# Recognition of an AtuA-like ferredoxin-fold domain by an antibody Fv

One site on the AtuA-like ferredoxin-fold domain-containing protein from Actinomycetota asks a binder to satisfy several chemistries at once. Its strands present aromatic and aliphatic groups (Trp25, Tyr57, Leu59) alongside amides (Asn21, Asn66) and charges (Arg12, Asp15, Lys16), while a short helix adds Asn61 and Leu62. The problem is to cover the nonpolar surface without stranding the polar groups. Every structure and binding outcome described here comes from computational prediction, not measurement.

Target sequence: MRKPLGTIAGARSGDKGGDANLGVWVRTPEQYEWLERTLTVEKLKELLPEAAEVTRYELKNLRALNFVLHGLLGEGVASSTRFDPQAKALGEWVRSREIDIPEALL

Starting Fv: VH: EVQLVESGAEVKKPGSSVKVSCMASGGTSSNYAISWVRQAPGQGLEWMGGIDSSYGTTNYAQKFQGRVTITADASTSTVYMELSSLRSEDTAVYYCARELDFFIPGGRLYGLDVWGQGTTVTVSS VL: QSALTQPASLSGSPGQSITISCSGSSSDVGLLDFISWYQQHPGKAPKLIIYDVSNRPSGVSDRLSGSKSGTTASLTISGLQAEDEADYYCSSSASDRTLVFGGGTKLTVL

Predicted complex (target, then binder):
């Protein structure tokens, strides 16, 4: 089913120096198994092409992924040409992306 | 890469206070969550408390409640731990350590990933 | 009282595998879900080697692995080497963001 990721997933984002941080979590172990296999670094880069260097942390016990998008925010707010220089909206933007979600997980 | 550098060794008399500093350097300036952990000679690790410098919130182990105060100065990227009413059993190495900080709700400490070199505090008369 | 119990000492021979246990007291739901492990060599600061039960930080050897079963978390070191001789601590977080450490295990490589 093509649905926004936010149909089953929470997300939160913000800045940490020149890096953006993005947490994504789901409610059930079955949803997490799907999320871990589906929301890869490569998939995230397809959704956000300016993310050149990304590290993913897998937090299975929390049914969550945390992404560090290295250098996304440049060297500071004053030098940034990004629309969202502190990455405050990134979590909500990721939740709005449509993705094929198995009907059993809806 | 972030490094934590602590202030130098201290020798104190019983009943006095000690204030140890922990300065973050190397890497981006940021809001860090910092824990303090001590280790008496030949003993294990003991968590004392921590601070989230973004919100200024502190949390203390019950054993140290009332004697420990942790503060932060964001302009210098420095966290301080002050322990009052010192006794000989407070002789220990005092470590600061950065808390793993994930953008996941839940309110748990995920681990301590960067450690200072340790500050030796000796309490003797 | 520590909520996490470790053996005080263990020993093993080079090349062997060894497992250090960290047993939780049973009443704190989810305590073992937030286990981290630290290695400490004499005179040095502790080093994080495992977080979130089984994850290795960057730069930590894949000879070290973490797991849990029931009320026990485990750190396994395979292919034991002389540099693995150290003190090892498990640690976990309560829901109020307090942190507890196990009593530590002295590992000797013979």
């Amino acid at each position: 089913m093509r649905k926004p990721l936010g149909t089953i997933a929470g997300a939160r984002s913000g800045d940490k120096g020149g890096d953006a941080n993005l947490g994504v979590w789901v409610r059930t172990p079955e949803q997490y198994e799907w999320l871990e296999r589906t929301l890869t670094v490569e998939k995230l880069k397809e959704l956000l092409p300016e993310a050149a260097e990304v590290t993913r942390y897998e937090l299975k016990n929390l049914r969550a992924l945390n992404f560090v998008l290295h250098g996304l925010l440049g060297e500071g707010v004053a030098s940034s040409t990004r629309f969202d220089p502190q990455a405050k909206a990134l979590g909500e933007w990721v939740r709005s992306r449509e993705i094929d979600i198995p009907e059993a997980l809806l | 890469e972030v490094q934590l550098v602590e202030s130098g060794a201290e020798v104190k008399k019983p009943g006095s206070s000690v204030k140890v500093s922990c300065m973050a350097s190397g890497g981006t300036s940021s809001n860090y969550a910092i824990s303090w952990v001590r280790q008496a000679p030949g003993q294990g690790l003991e968590w004392m408390g921590g601070i989230d410098s973004s919100y200024g919130t502190t949390n203390y182990a019950q054993k140290f409640q009332g004697r420990v105060t942790i503060t932060a100065d964001a302009s210098t990227s420095t966290v301080y731990m002050e322990l009052s009413s010192l006794r000989s059993e407070d002789t220990a190495v005092y470590y600061c350590a950065r808390e793993l900080d994930f953008f996941i709700p839940g309110g748990r400490l995920y681990g301590l990933d960067v450690w200072g070199q340790g500050t030796t505090v000796t309490v003797s008369s | 009282q520590s909520a996490l119990t470790q053996p005080a000492s263990l020993s093993g021979s080079p090349g062997q595998s060894i497992t250090i246990s960290c047993s939780g007291s049973s009443s704190d739901v989810g305590l073992l879900d937030f286990i981290s492990w630290y290695q400490q060599h004499p005179g040095k600061a502790p080093k994080l080697i495992i977080y979130d039960v089984s994850n290795r930080p960057s730069g930590v050897s894949d000879r070290l692995s973490g797991s849990k079963s029931g009320t026990t978390a485990s750190l396994t070191i395979s292919g034991l080497q002389a540099e693995d001789e150290a003190d090892y601590y498990c640690s976990s977080s309560a829901s109020d963001r307090t942190l507890v450490f196990g009593g530590g295990t002295k590992l000797t490589v013979l």

Numbering runs sequentially along each chain and follows no antibody convention. VH and VL mark binder residues. Each candidate is built on, and compared with, the best design so far, called the incumbent.

## Candidate 1

If the binder takes on VH p.Pro105Tyr, its predicted engagement is impaired. In CDR-H3, the proline rests against target Trp25, whereas the tyrosine finds no lasting partner. The pose moves, and VH Ile104 leaves target Gly23. A large, rigid ring probably fits poorly here, and the starting design remains the incumbent.

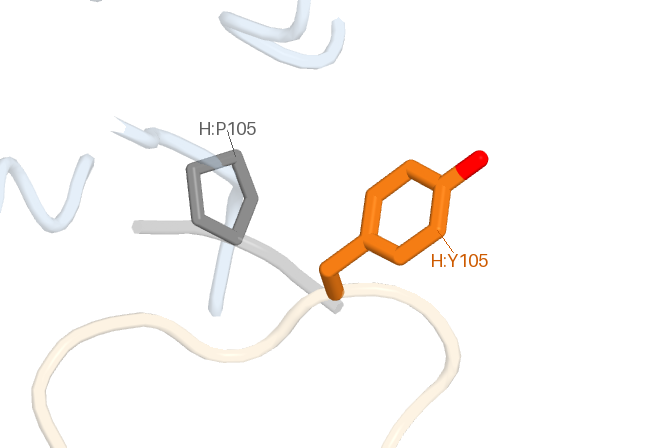
VH p.Pro105Tyr, with the old binder laid onto the new pose, in the scheme of gray for old side chains, orange for new and blue for target residues, none of which is close enough to draw here. The close-ups each come from a single predicted structure, whose polar contacts are dashed; the text counts only contacts that most of the models share.

## Candidate 2

The predicted effect of VH p.Phe103Leu with VL p.Asp52Arg is a large reduction in engagement. VH Phe103 in CDR-H3 covers target Arg12, Ser13, Gly14 and Asn21, and its backbone hydrogen-bonds to Asn66. VL Asp52 in CDR-L2 lies against target Leu59. The mutant cannot be placed reliably, so the lost ring, the reversed charge or both may be responsible. Neither mutation is kept.

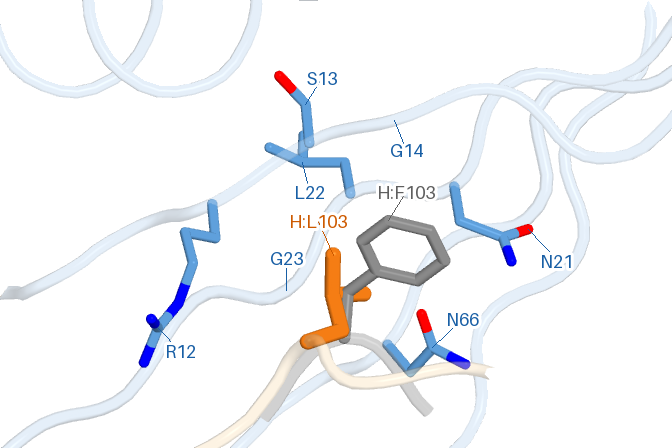
VH p.Phe103Leu beside target Arg12 to Gly14, Asn21 and Asn66.

## Candidate 3

When VL p.Phe34Leu and VL p.Val53Phe are introduced, the modelled complex is weaker. VL Phe34 in CDR-L1 leans on target Leu62, and VL Val53 in CDR-L2 grazes Asn61. Shrinking one side chain while enlarging the other may spoil the fit around the helix, but the new pose is too uncertain to show this. The incumbent stands.

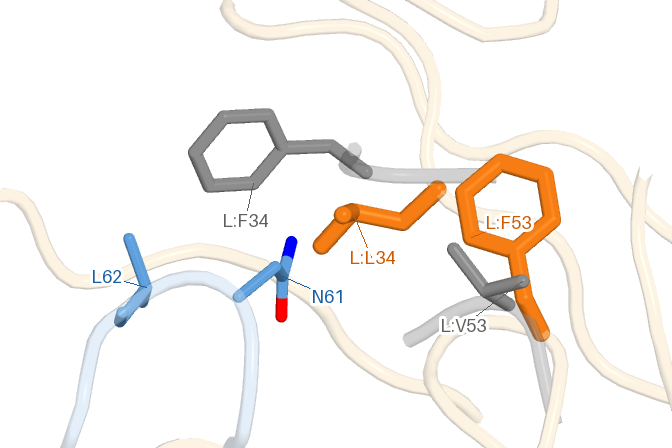
VL p.Phe34Leu and VL p.Val53Phe beside target Asn61 and Leu62.

## Candidate 4

For VH p.Tyr55Ser, the computed verdict on binding is favorable. Neither residue at this CDR-H2 position makes a persistent contact with the target, so the contacts do not explain the gain. The mutation is carried forward.

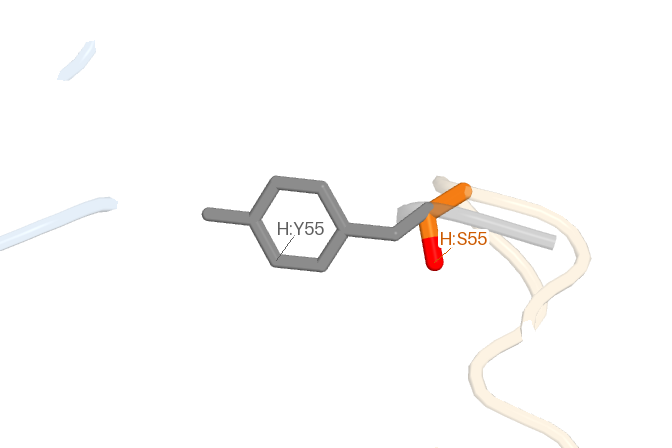
VH p.Tyr55Ser, with the old binder laid onto the new pose and no target residue near enough to draw.

## Candidate 5

With VH p.Ser29Tyr and VH p.Asp101Met, predicted affinity is compromised. In CDR-H1, the serine brushes target Gly18 and the tyrosine holds no contact. In CDR-H3, the aspartate's salt bridge to target Lys16 gives way to a methionine that only skims Asn21. Losing an ion pair without gaining close packing is a plausible cost, though the mutations are not separated. The pair is set aside.

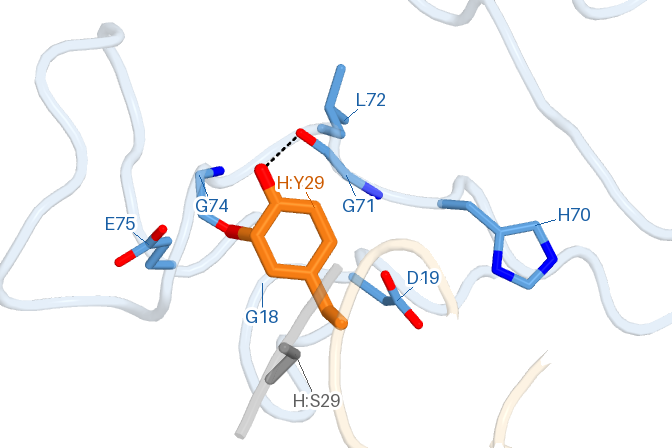
VH p.Ser29Tyr near target Gly18, Asp19 and Gly71.

## Candidate 6

If the binder takes on VH p.Ser29Tyr, VH p.Tyr110Ile and VH p.Gly111Leu, its engagement is expected to be enhanced. None of the new side chains touches the target consistently. The slight contact of VH Ser29 with target Gly18 disappears, as does that of VH Tyr110 with Leu62, and VH Ile104 leaves Gly23 and Ala64. Positions 110 and 111 might act through the shape of CDR-H3, but the contacts offer no explanation. All three mutations enter the incumbent.

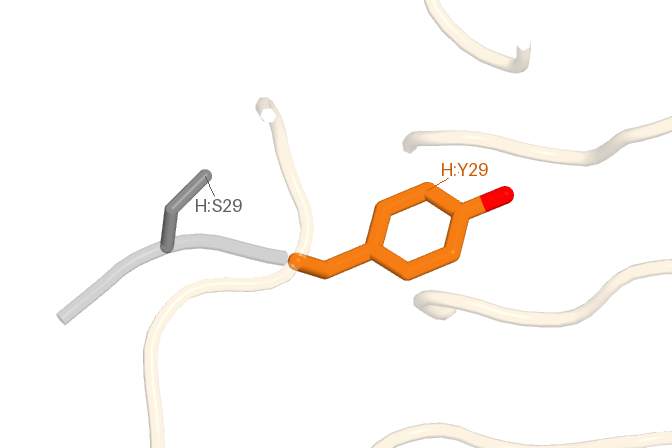
VH p.Ser29Tyr, with the old binder laid onto the new pose and no target residue within drawing range.

## Candidate 7

Under VH p.Asn31Tyr, VH p.Ile104Met and VL p.Asp52Tyr, predicted engagement falls far below the incumbent's. VH Tyr31 turns a glancing CDR-H1 contact into packing with target Gly17, Glu75 and Gly76. VH Met104 keeps the isoleucine's current partner, target Leu62, and adds Leu59.

In the incumbent, VL Asp52 hydrogen-bonds to the target backbone at Lys60 and Asn61. The tyrosine adds packing against Leu62 but bonds only through its own backbone, to Asn61, and VL Asn55 loses its bond to the Glu58 backbone. Added surface may be poor compensation for these polar links. The set is rejected.

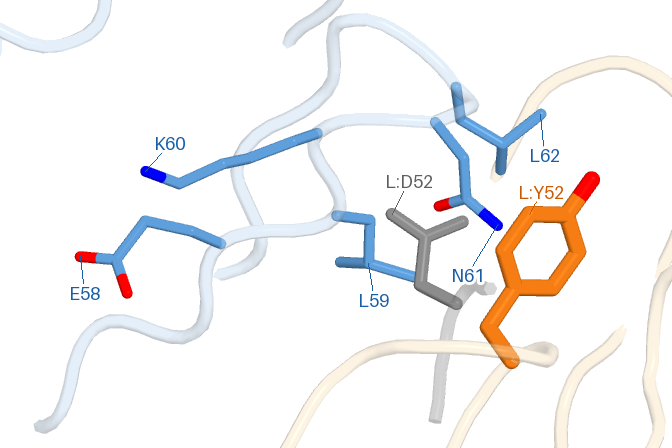
VL p.Asp52Tyr beside target Glu58 to Leu62.

## Candidate 8

When VH p.Ser54Gly, VH p.Phe102Tyr and VL p.Tyr51Trp are introduced, the complex is predicted to be much weaker. Glycine gives up a faint CDR-H2 contact with target Lys16 and Gly17. In CDR-H3, the ring at VH 102 keeps target Tyr57 and Asn66 but trades Leu59 for Val68. VL Trp51, a framework residue, extends from Leu59 onto Tyr57. Meanwhile VH Leu100 loses Tyr57, and VL Asp52 loses its bonds to the target backbone. The enlarged rings may crowd a shared patch, and the incumbent is retained.

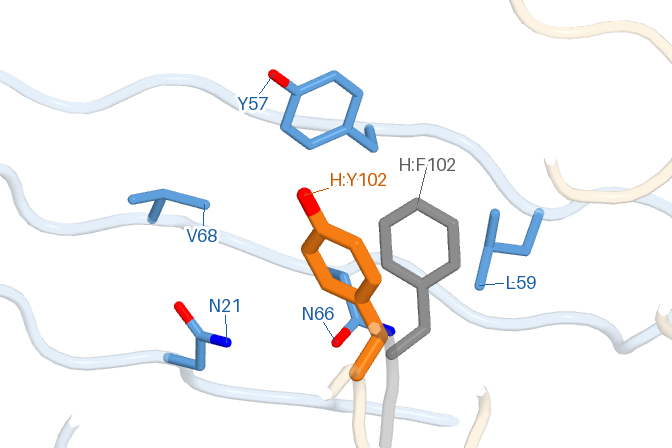
VH p.Phe102Tyr among target Tyr57, Leu59, Asn66 and Val68.

## Candidate 9

For VH p.Phe102Asn with VH p.Phe103Tyr, the prediction is strongly unfavorable. VH Asn102 retains only target Asn66, abandoning Tyr57 and Leu59. VH Tyr103 covers the same surface as the phenylalanine but lacks the backbone bond to Asn66. The pose shifts, and the VL Asp52 bond to target Asn61 breaks. A small amide seems a poor cover for a nonpolar patch, although the tyrosine may share the blame. Both phenylalanines stay.

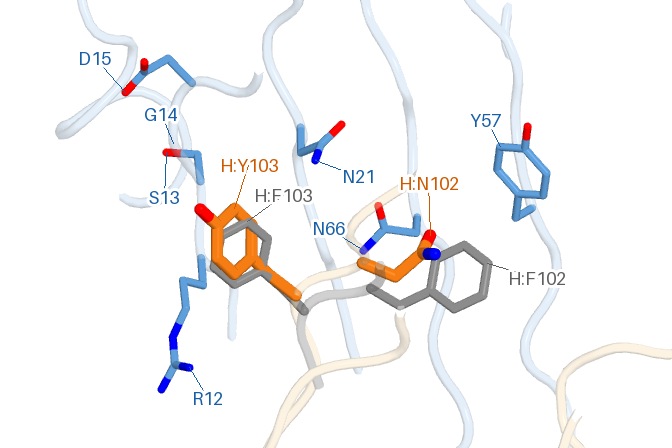
VH p.Phe102Asn and VH p.Phe103Tyr against target Arg12 to Asp15, Asn21, Tyr57 and Asn66.

## Candidate 10

With VH p.Asp101Met and VH p.Pro105Met, computed affinity is improved. VH Asp101 has a salt bridge to target Lys16 and a hydrogen bond to Asn21. The methionine now lies against both and bonds to Asn21 through its backbone. VH Met105 preserves the contact with target Trp25, perhaps because it can flex where tyrosine cannot. VH Asn31 gains target Gly17, while VH Arg108 approaches the like-charged Arg12.

The contrast with candidate 5 suggests that methionine can replace the salt bridge when its surroundings let it pack closely. Both mutations are adopted, with the credit undivided.

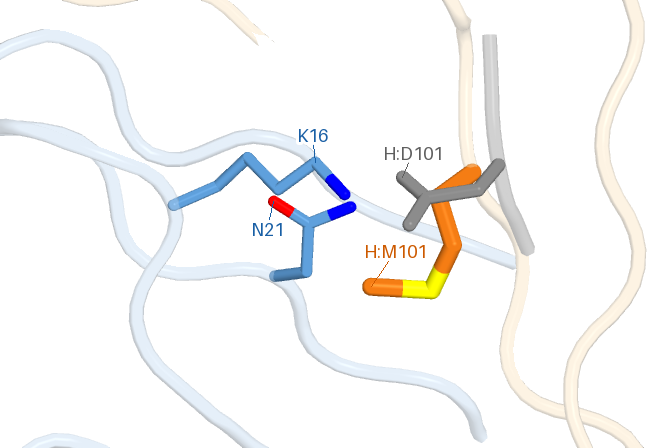
VH p.Asp101Met beside target Lys16 and Asn21.

## Candidate 11

If the binder takes on VH p.Ser54Tyr and VH p.Met105Pro, its predicted engagement is roughly preserved. The serine hydrogen-bonds to the target Gly17 backbone. The tyrosine spreads over target Asp15, Gly17, Gly18, Leu73 to Val77 and Pro85, bonding to the backbone at Val77 and Pro85. The restored proline still meets Trp25.

However, VL Asp33 and VL Asp52 lose their hydrogen bonds to the target helix, and VH Asp52 nears the like-charged target Asp15. Gains on one flank may cancel losses on the other. The incumbent is unchanged.

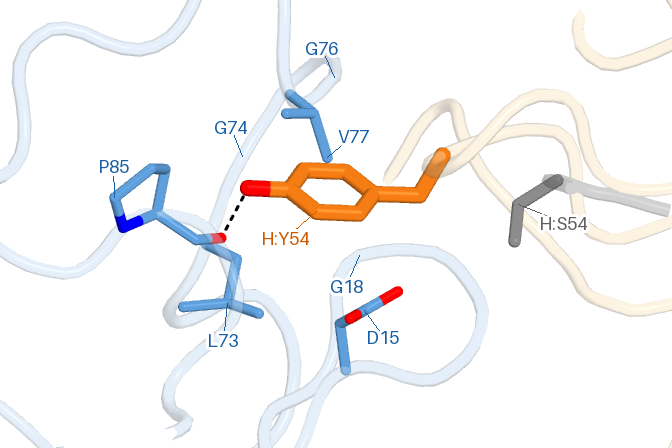
VH p.Ser54Tyr among target Asp15, Gly18, Leu73, Val77 and Pro85.

## Candidate 12

The modelled effect of VH p.Ser54Tyr, VH p.Leu100Ile and VH p.Phe103Tyr is reduced engagement. VH Tyr54 again replaces the serine's bond with a broad footprint, and VH Asp52 again approaches target Asp15. VH Tyr103 reproduces the phenylalanine's contacts. VH Ile100, however, hardly reaches target Tyr57, which the leucine covers, and VH Met101 loses its packing with Asn21. Looser CDR-H3 packing may outweigh new CDR-H1 hydrogen bonds to target Gly18 and Asp19. None of the mutations is retained.

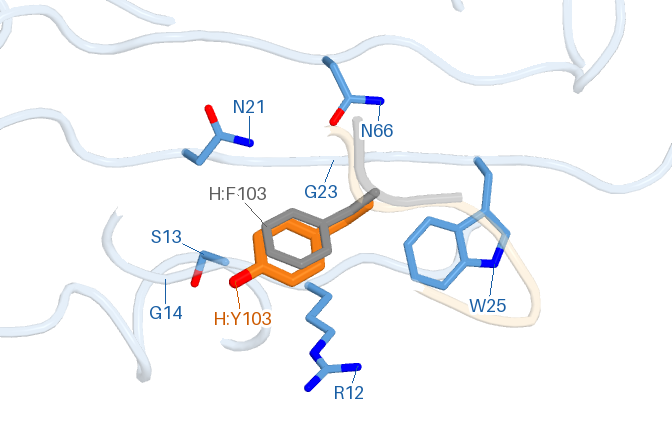
VH p.Phe103Tyr near target Arg12 to Gly14, Asn21, Trp25 and Asn66.

## Candidate 13

When VH p.Phe102Tyr is introduced alone, the predicted complex is weaker. The ring still meets target Tyr57, Leu59 and Asn66, but the neighboring VH Met101 no longer packs with Asn21. The added hydroxyl gains no hydrogen bond to the target and may cost desolvation or nudge the loop. Phenylalanine is kept.

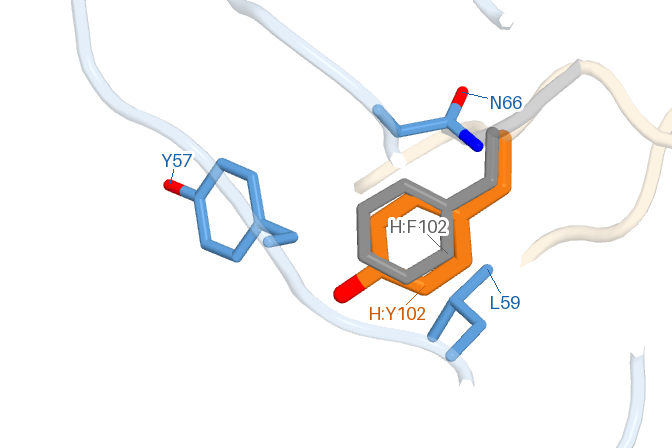
VH p.Phe102Tyr against target Tyr57, Leu59 and Asn66.

## Candidate 14

For VH p.Ser54Asn, VH p.Arg108Ile and VL p.Asp33Ser, the computed verdict is strongly unfavorable. VH Asn54 moves the serine's hydrogen bond from target Gly17 to Gly76. Isoleucine removes the charge opposition between VH Arg108 and target Arg12, but also most of their packing. VL Ser33 in CDR-L1 lacks the aspartate's backbone bond to target Asn61. VL Asp52 releases the helix backbone too, VH Met101 loses packing with Asn21, and VH Asp52 nears target Asp15. These dispersed costs probably exceed any electrostatic relief, and the incumbent stands.

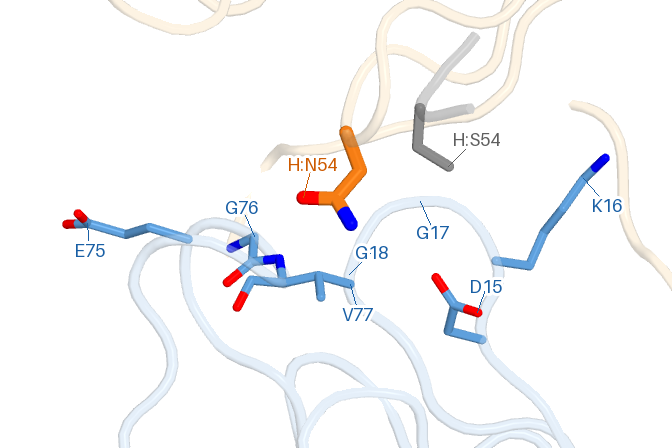
VH p.Ser54Asn near target Asp15 to Gly18 and Glu75 to Val77.

## The resulting design

Candidate 10 is the best overall, with a confidently modelled interface and predicted binding far better than the start. Its mutations all lie in VH: p.Ser29Tyr, p.Tyr55Ser, p.Asp101Met, p.Pro105Met, p.Tyr110Ile and p.Gly111Leu. In this complex, VH Tyr29 does reach the target, resting on Asp19 and Gly71.

Final Fv: VH: EVQLVESGAEVKKPGSSVKVSCMASGGTYSNYAISWVRQAPGQGLEWMGGIDSSSGTTNYAQKFQGRVTITADASTSTVYMELSSLRSEDTAVYYCARELMFFIMGGRLILLDVWGQGTTVTVSS VL: QSALTQPASLSGSPGQSITISCSGSSSDVGLLDFISWYQQHPGKAPKLIIYDVSNRPSGVSDRLSGSKSGTTASLTISGLQAEDEADYYCSSSASDRTLVFGGGTKLTVL

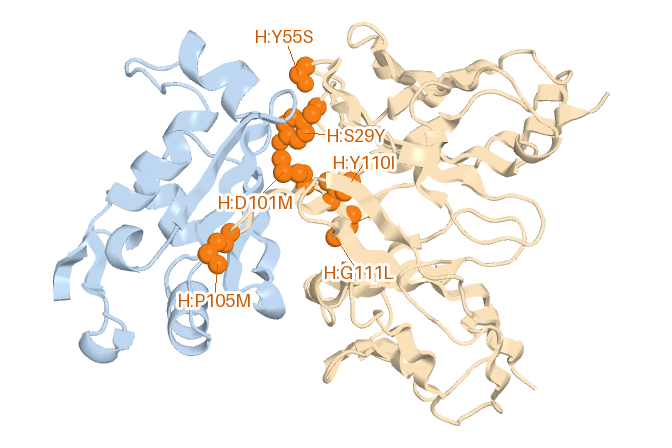
The whole final complex, with the target in pale blue, the binder in pale orange and side chains that differ from the start as orange spheres.

## What the target asks of a binder

The predictions favor a nonpolar CDR-H3 laid across the target's strands. VH Phe102 covers Tyr57 and Leu59, and its preference over tyrosine is demonstrated in isolation. VH Phe103 spans Arg12 to Gly14, though its replacements appear only alongside other mutations. Around these rings, the favored arrangement has leucine at VH 100 against Tyr57, a closely packed methionine at VH 101 against Lys16 and Asn21, and methionine or proline at VH 105 against Trp25.

At the target helix, the models favor aromatic cover from VL Phe34 and VL Tyr51, with hydrogen bonds from the VL Asp33 backbone, VL Asp52 and VL Asn55. They disfavor tyrosine at VH 102 or 105 and most combinations that loosen this polar network. A larger footprint alone brings no assured gain, while a change outside the contact surface, such as serine at VH 55, can improve predicted binding.